# Tuning a minibinder against a DUF3630 protein

A tyrosine stands out from the strands of this binding site, in the company of lysines, glutamates and aliphatic side chains. The target is a DUF3630 domain-containing protein from Alteromonadales, and its partner is a helical minibinder of 93 residues. All structures and outcomes here are computed rather than measured, so real binding may differ.

Target sequence: MFGTSTVLLGSETDDKLFEALKIVLASFGATVKEKNYNVVGSQEISVWEANINSKKIKIYSETYEGLSIKGSTELVNKIQAKVAEQVAI

Starting binder: SEEEELERRVREILRNMPREITAIIYDFLAEYGDGISEESFEKFKEEYKKDYGPVSEEVELIFEYIFRKGKSPEERKKLLEELLEEAMRLRRQ

The predicted pose of the binder on its target:
Amino acid sequence: MFGTSTVLLGSETDDKLFEALKIVLASFGATVKEKNYNVVGSQEISVWEANINSKKIKIYSETYEGLSIKGSTELVNKIQAKVAEQVAI
Amino acid sequence: SEEEELERRVREILRNMPREITAIIYDFLAEYGDGISEESFEKFKEEYKKDYGPVSEEVELIFEYIFRKGKSPEERKKLLEELLEEAMRLRRQ
């Protein structure tokens, strides 16, 4: 209905990827808040929320499943592209 | 029975659960994990709709199952976490 997407960026253990995401979000002027987290069996799930000009991006880091983001399709695609550029540096 | 049919449909969802569905459930747990009820799920759905649109039918079915099987917030949380763990385990096969 409202063009939203969830995009897998890569591994939850890829520190370079996570740092790249932080840099990209900062470049968009994001404020980031840690929401809540859960441990499900042997898995750890962390959730953060980034707010960019009143638009929300959810960030998920989960054991074995990876680092992903959710939000409007246009915004998440732009963030993904910027993260890929940042990692390539 | 109706409950048996619901359980079968939920088990089918678990075998091929899309990451979008697990993400929605994580969003709910992050906000309402300490008080899982029909009221908190309705609040979540309203909030989610403002930002992302309506939750999928699969999410509706999972929570219907949780509310039928779990009679307390604690039981519902345990059931939901068990469903997520099973879905993730199946995804790694």

Each variant is built on and compared with the reference, the best design so far. Substitutions are always in the binder.

## 1. Y48Q

Is binding enhanced by Y48Q? No, it is predicted to be diminished. The binder's Y48, on helix 3, hydrogen-bonds to target K70. With glutamine, the binder cannot be placed reliably, so loss of that bond is only a possible cause.

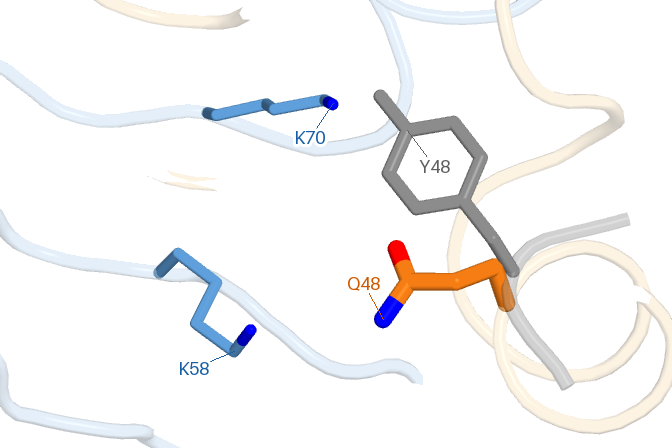
Y48Q near target K58 and K70, with the old side chain gray, the new one orange and target residues blue. Here and below, any dashes link polar atoms that lie close in one sampled model; only those that persist from model to model count as bonds in the text.

## 2. Y48E

What would you expect from Y48E? Expect roughly unchanged binding. Glutamate replaces the hydrogen bond with salt bridges to target K58 and K70. Its charge may compensate for losing the tyrosine in a way that neutral glutamine cannot. The reference keeps Y48.

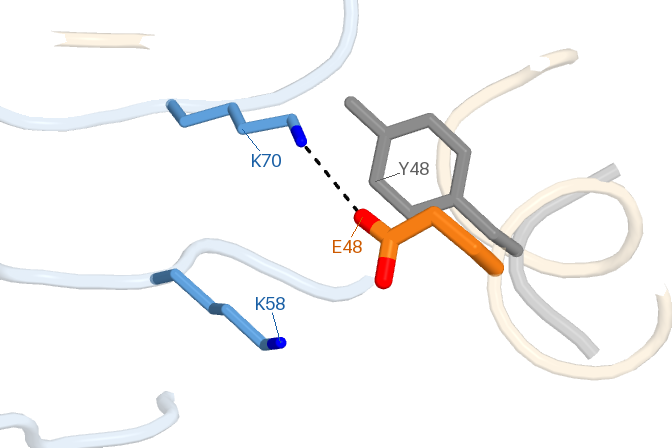
Y48E with target K58 and K70.

## 3. Y52R

Might Y52R bind the target any differently? Yes, poorer binding is expected. The binder's Y52, on helix 3, rests against target T4, K70 and G71. Arginine leaves the binding arrangement uncertain, perhaps because it puts positive charge among the target's lysines.

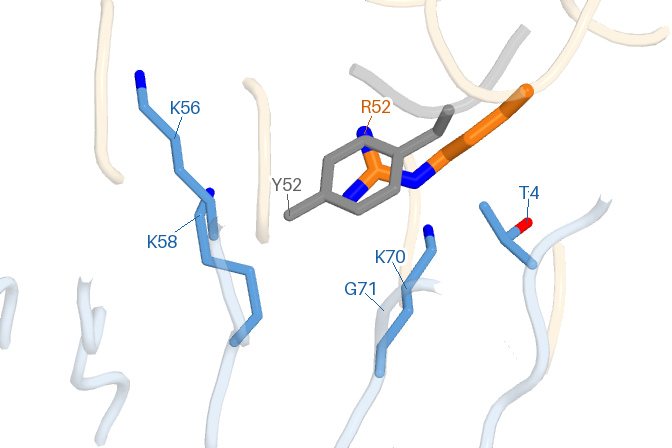
Y52R with target T4, K56, K58, K70 and G71.

## 4. E20Q

Does E20Q make a better or a worse binder? A worse one, by prediction. The binder's E20, on helix 2, only grazes target T6, yet glutamine yields no dependable placement. The negative charge may matter, but that faint contact does not explain the result.

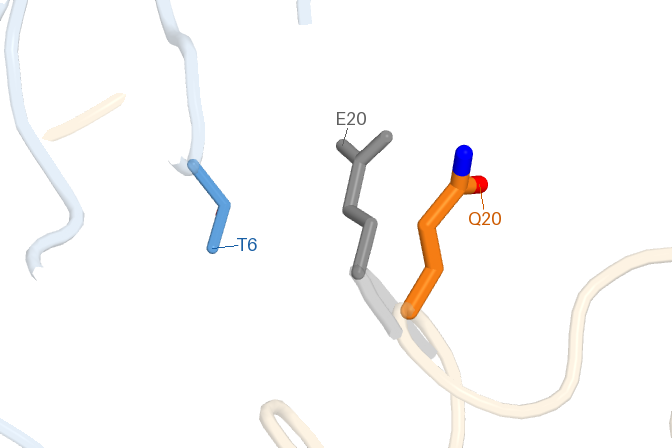
E20Q with target T6.

## 5. Y52F

Does Y52F do anything to binding? Yes, it greatly strengthens predicted binding. Phenylalanine keeps the contacts with target T4, K70 and G71, adds K56 and K58, and hydrogen-bonds to T4 through its own backbone. Without the hydroxyl, the ring probably sits better among the hydrocarbon stems of the lysines. Y52F enters the reference.

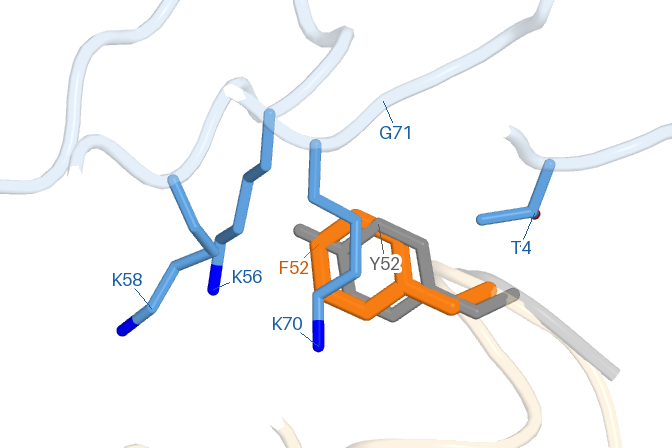
Y52F with target T4, K56, K58, K70 and G71.

## 6. Y26I+E31D

Is Y26I+E31D better, worse or the same as the reference? Better, as modelled. On helix 2, the binder's Y26 lies against target I45 and E62 and hydrogen-bonds to the latter. Isoleucine instead meets target I45 and Y60, suitable partners for a nonpolar side chain. The shorter aspartate at binder position 31 preserves the salt bridge to target K35.

Elsewhere, binder R19 gains a salt bridge to target E62. Neither substitution can be credited alone, and both are carried forward.

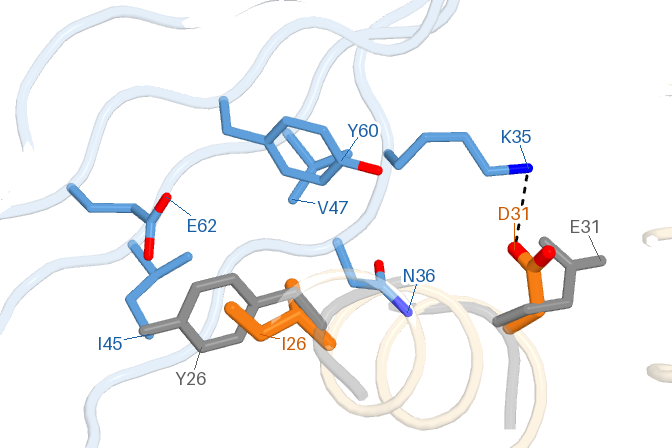
Y26I+E31D with target K35, I45, Y60 and E62.

## 7. R19S

Is binding enhanced by R19S? Yes, the prediction is for enhanced binding. The arginine, on helix 2, forms salt bridges with target E62 and E65 and a hydrogen bond with S68. Serine sits against target Y60 and hydrogen-bonds to E62.

The binder also shifts: its E20 now engages target T6, Y60 and K70, while its D27 lets go of Y60 and K70. The smaller side chain plausibly allows this reseating. R19S joins the reference.

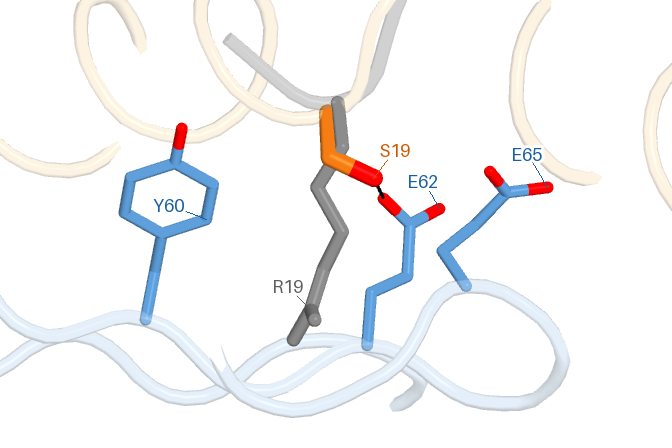
R19S with target Y60, E62 and E65, the old binder overlaid on the new pose.

## 8. R92S

What would you expect if R92S were applied? Expect about the same binding. The binder's R92, on helix 5, merely brushes target E44, and serine makes no lasting contact, so there seems little to lose. The reference retains R92.

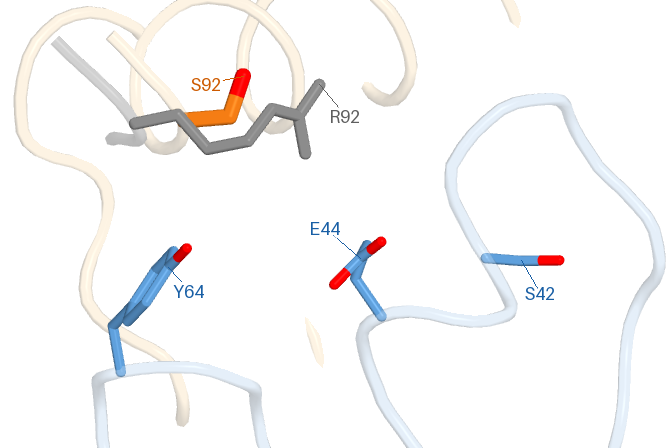
R92S with target S42, E44 and Y64.

## 9. I26P

Might I26P change how well the binder holds? Yes, much poorer binding is expected. Proline keeps isoleucine's contact with target V47 and adds N36, but binder S19 no longer rests on target Y60, and binder D51 loses its hydrogen bond to the backbone of target K56. Proline lacks the amide hydrogen a helix needs and probably distorts helix 2.

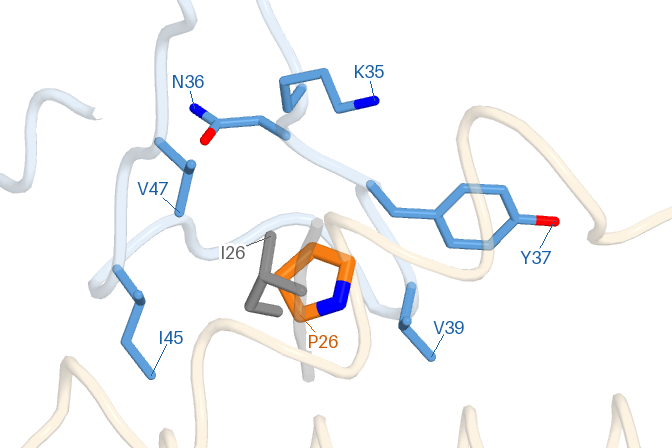
I26P with target N36, I45, V47 and nearby residues.

## 10. K77M+M88W

Would you judge K77M+M88W a better or a worse binder? A far worse one, as computed. On helix 5, methionine retains little of the lysine's contact with target Y37. Tryptophan at position 88 firms up a marginal contact with target I45 and hydrogen-bonds to E62.

Meanwhile, binder S19 loses target Y60 and E62, and binder E20 loses its bond to target T6. The bulky ring may displace helix 2, but the two substitutions' effects cannot be separated.

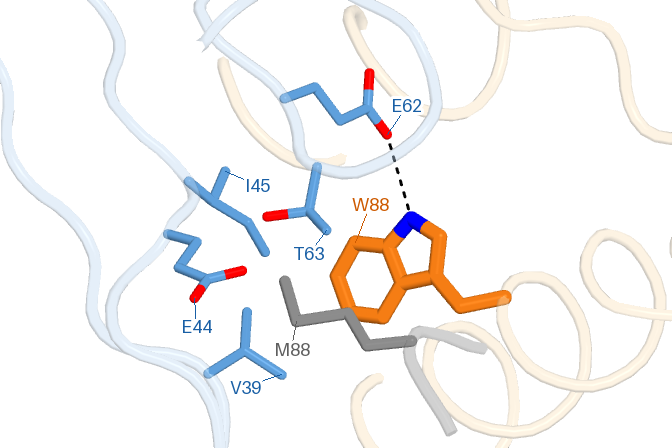
M88W with target V39, E44, I45, E62 and T63.

## 11. P54I+E81D

Does P54I+E81D affect binding at all? Yes, it is predicted to weaken it. Binder position 54, in a loop, has no stable target contact with either residue. On helix 5, E81 leans on target Y37 and hydrogen-bonds to it, whereas the shorter aspartate only skims target V40.

The binder shifts, breaking the bonds from its S19 and E20 to target E62 and T6. The shorter reach, the loss of a loop-stiffening proline, or both could be responsible.

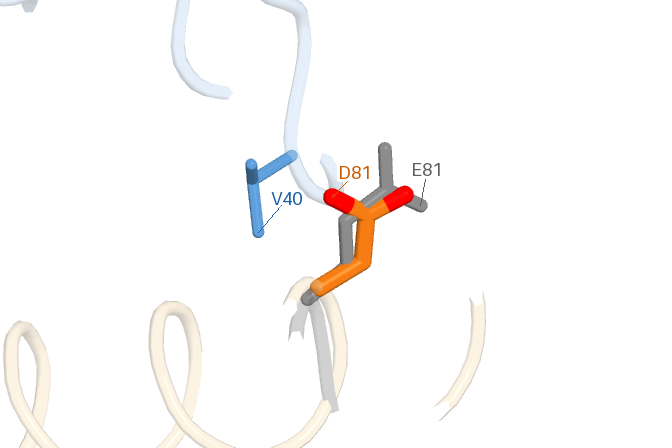
E81D with target V40, the old binder overlaid on the new pose.

## 12. F52W

Is F52W better, worse or the same for binding? Far worse, by prediction. Phenylalanine nestles against target K56, I57, K58, K70 and G71. Tryptophan keeps only the lysines, and neighboring binder D51 trades its bond to the backbone of target K56 for a salt bridge. Given the results for tyrosine and arginine, this niche appears to prefer a compact, wholly nonpolar ring.

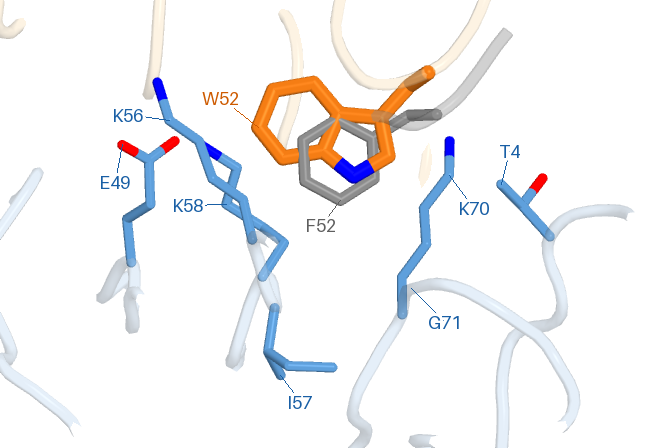
F52W with target K56, I57, K58, K70 and G71.

## 13. D27F

Is binding enhanced by D27F? No, modelled binding is sharply diminished. The aspartate, on helix 2, forms salt bridges with target K35 and K58, despite the like charge of target E49 nearby. Phenylalanine touches target K35 and V47, but this packing apparently cannot replace the charge pairing.

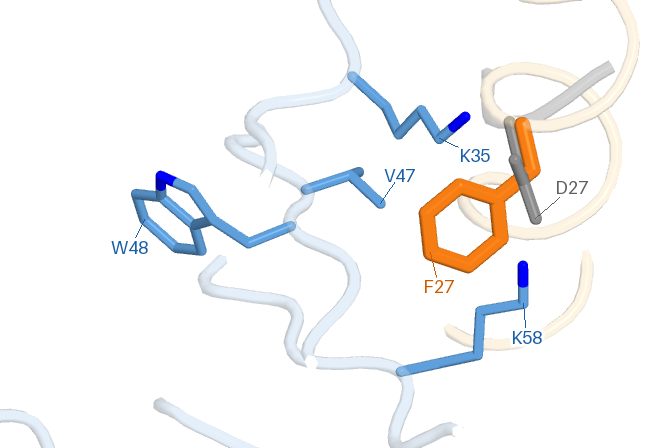
D27F with target K35, V47, W48 and K58.

## 14. T22W+A30Y

What would you expect from T22W+A30Y? Expect weaker binding. On helix 2, binder position 22 contacts target I45 and position 30 contacts target K35, both before and after. The large rings find no new partners, and binder K77 loses its packing against target Y37. Crowding is plausible, though it cannot be assigned to either substitution.

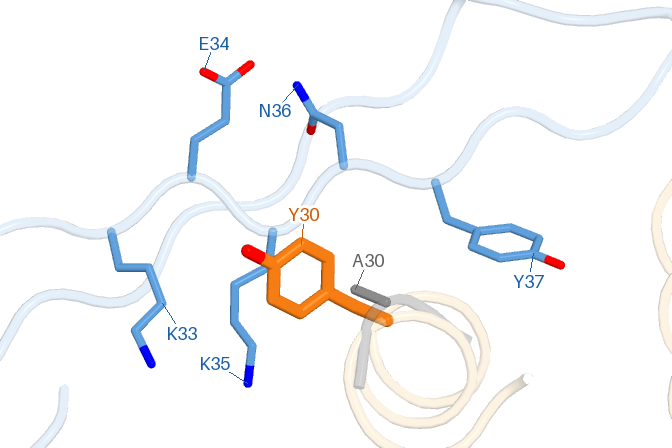
A30Y with target K33, E34, K35, N36 and Y37.

## 15. S19L

Might S19L bind differently from the reference? Yes, it is expected to bind more poorly. Leucine lies against target I45 and E62, giving up serine's contact with Y60 and hydrogen bond to E62. Since serine also outperforms arginine, a small polar residue seems to suit this position.

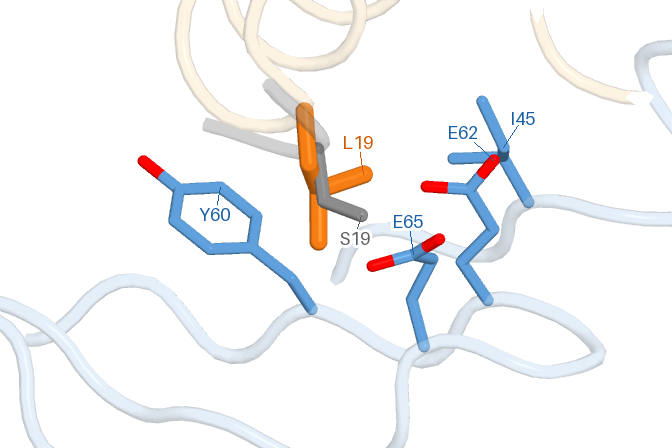
S19L with target I45, Y60, E62 and E65.

## 16. E20M

Does E20M turn this into a better or a worse binder? A much worse one, according to the prediction. Glutamate hydrogen-bonds to target T6, rests against Y60 and K70, and pairs its charge with K70. Methionine holds none of these, and binder S19 loses its partners too. Together with E20Q, this suggests that the carboxylate matters.

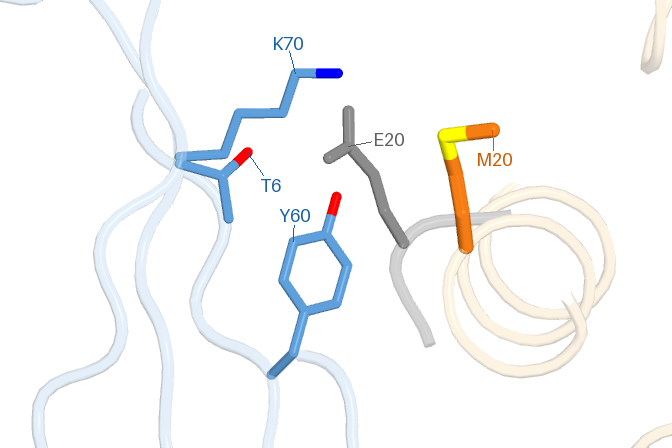
E20M with target T6, Y60 and K70.

## The resulting design

The best design carries R19S+Y26I+E31D+Y52F and is predicted to bind far better than the starting binder, with a confidently modelled interface.

Final sequence: SEEEELERRVREILRNMPSEITAIIIDFLADYGDGISEESFEKFKEEYKKDFGPVSEEVELIFEYIFRKGKSPEERKKLLEELLEEAMRLRRQ

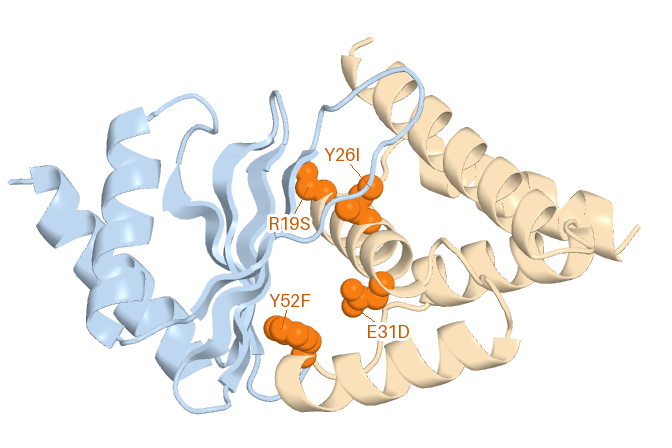
The final complex, with the target pale blue, the binder pale orange and side chains that differ from the start as orange spheres.

## What this target wants

The predictions favor an intact helix 2 that offers acidic side chains to the target's lysines: binder E20 for K70, D27 for K35 and K58, and an acid at position 31 for K35. Along the same helix, they favor a small hydrogen-bonding residue at 19, beside target Y60 and E62, and accept a nonpolar isoleucine at 26.

On helix 3, they favor phenylalanine at 52, among target K56, K58 and K70, over tyrosine, tryptophan or arginine. Helix 5 adds support, with binder K77 and E81 at target Y37 and binder R91 pairing with target E62 and E65.

The predictions argue against proline in helix 2, removing the charge at binder positions 20 or 27, and glutamine at 48. Bulky aromatics at binder positions 22, 30 and 88 also look unpromising, although that evidence comes only from paired substitutions.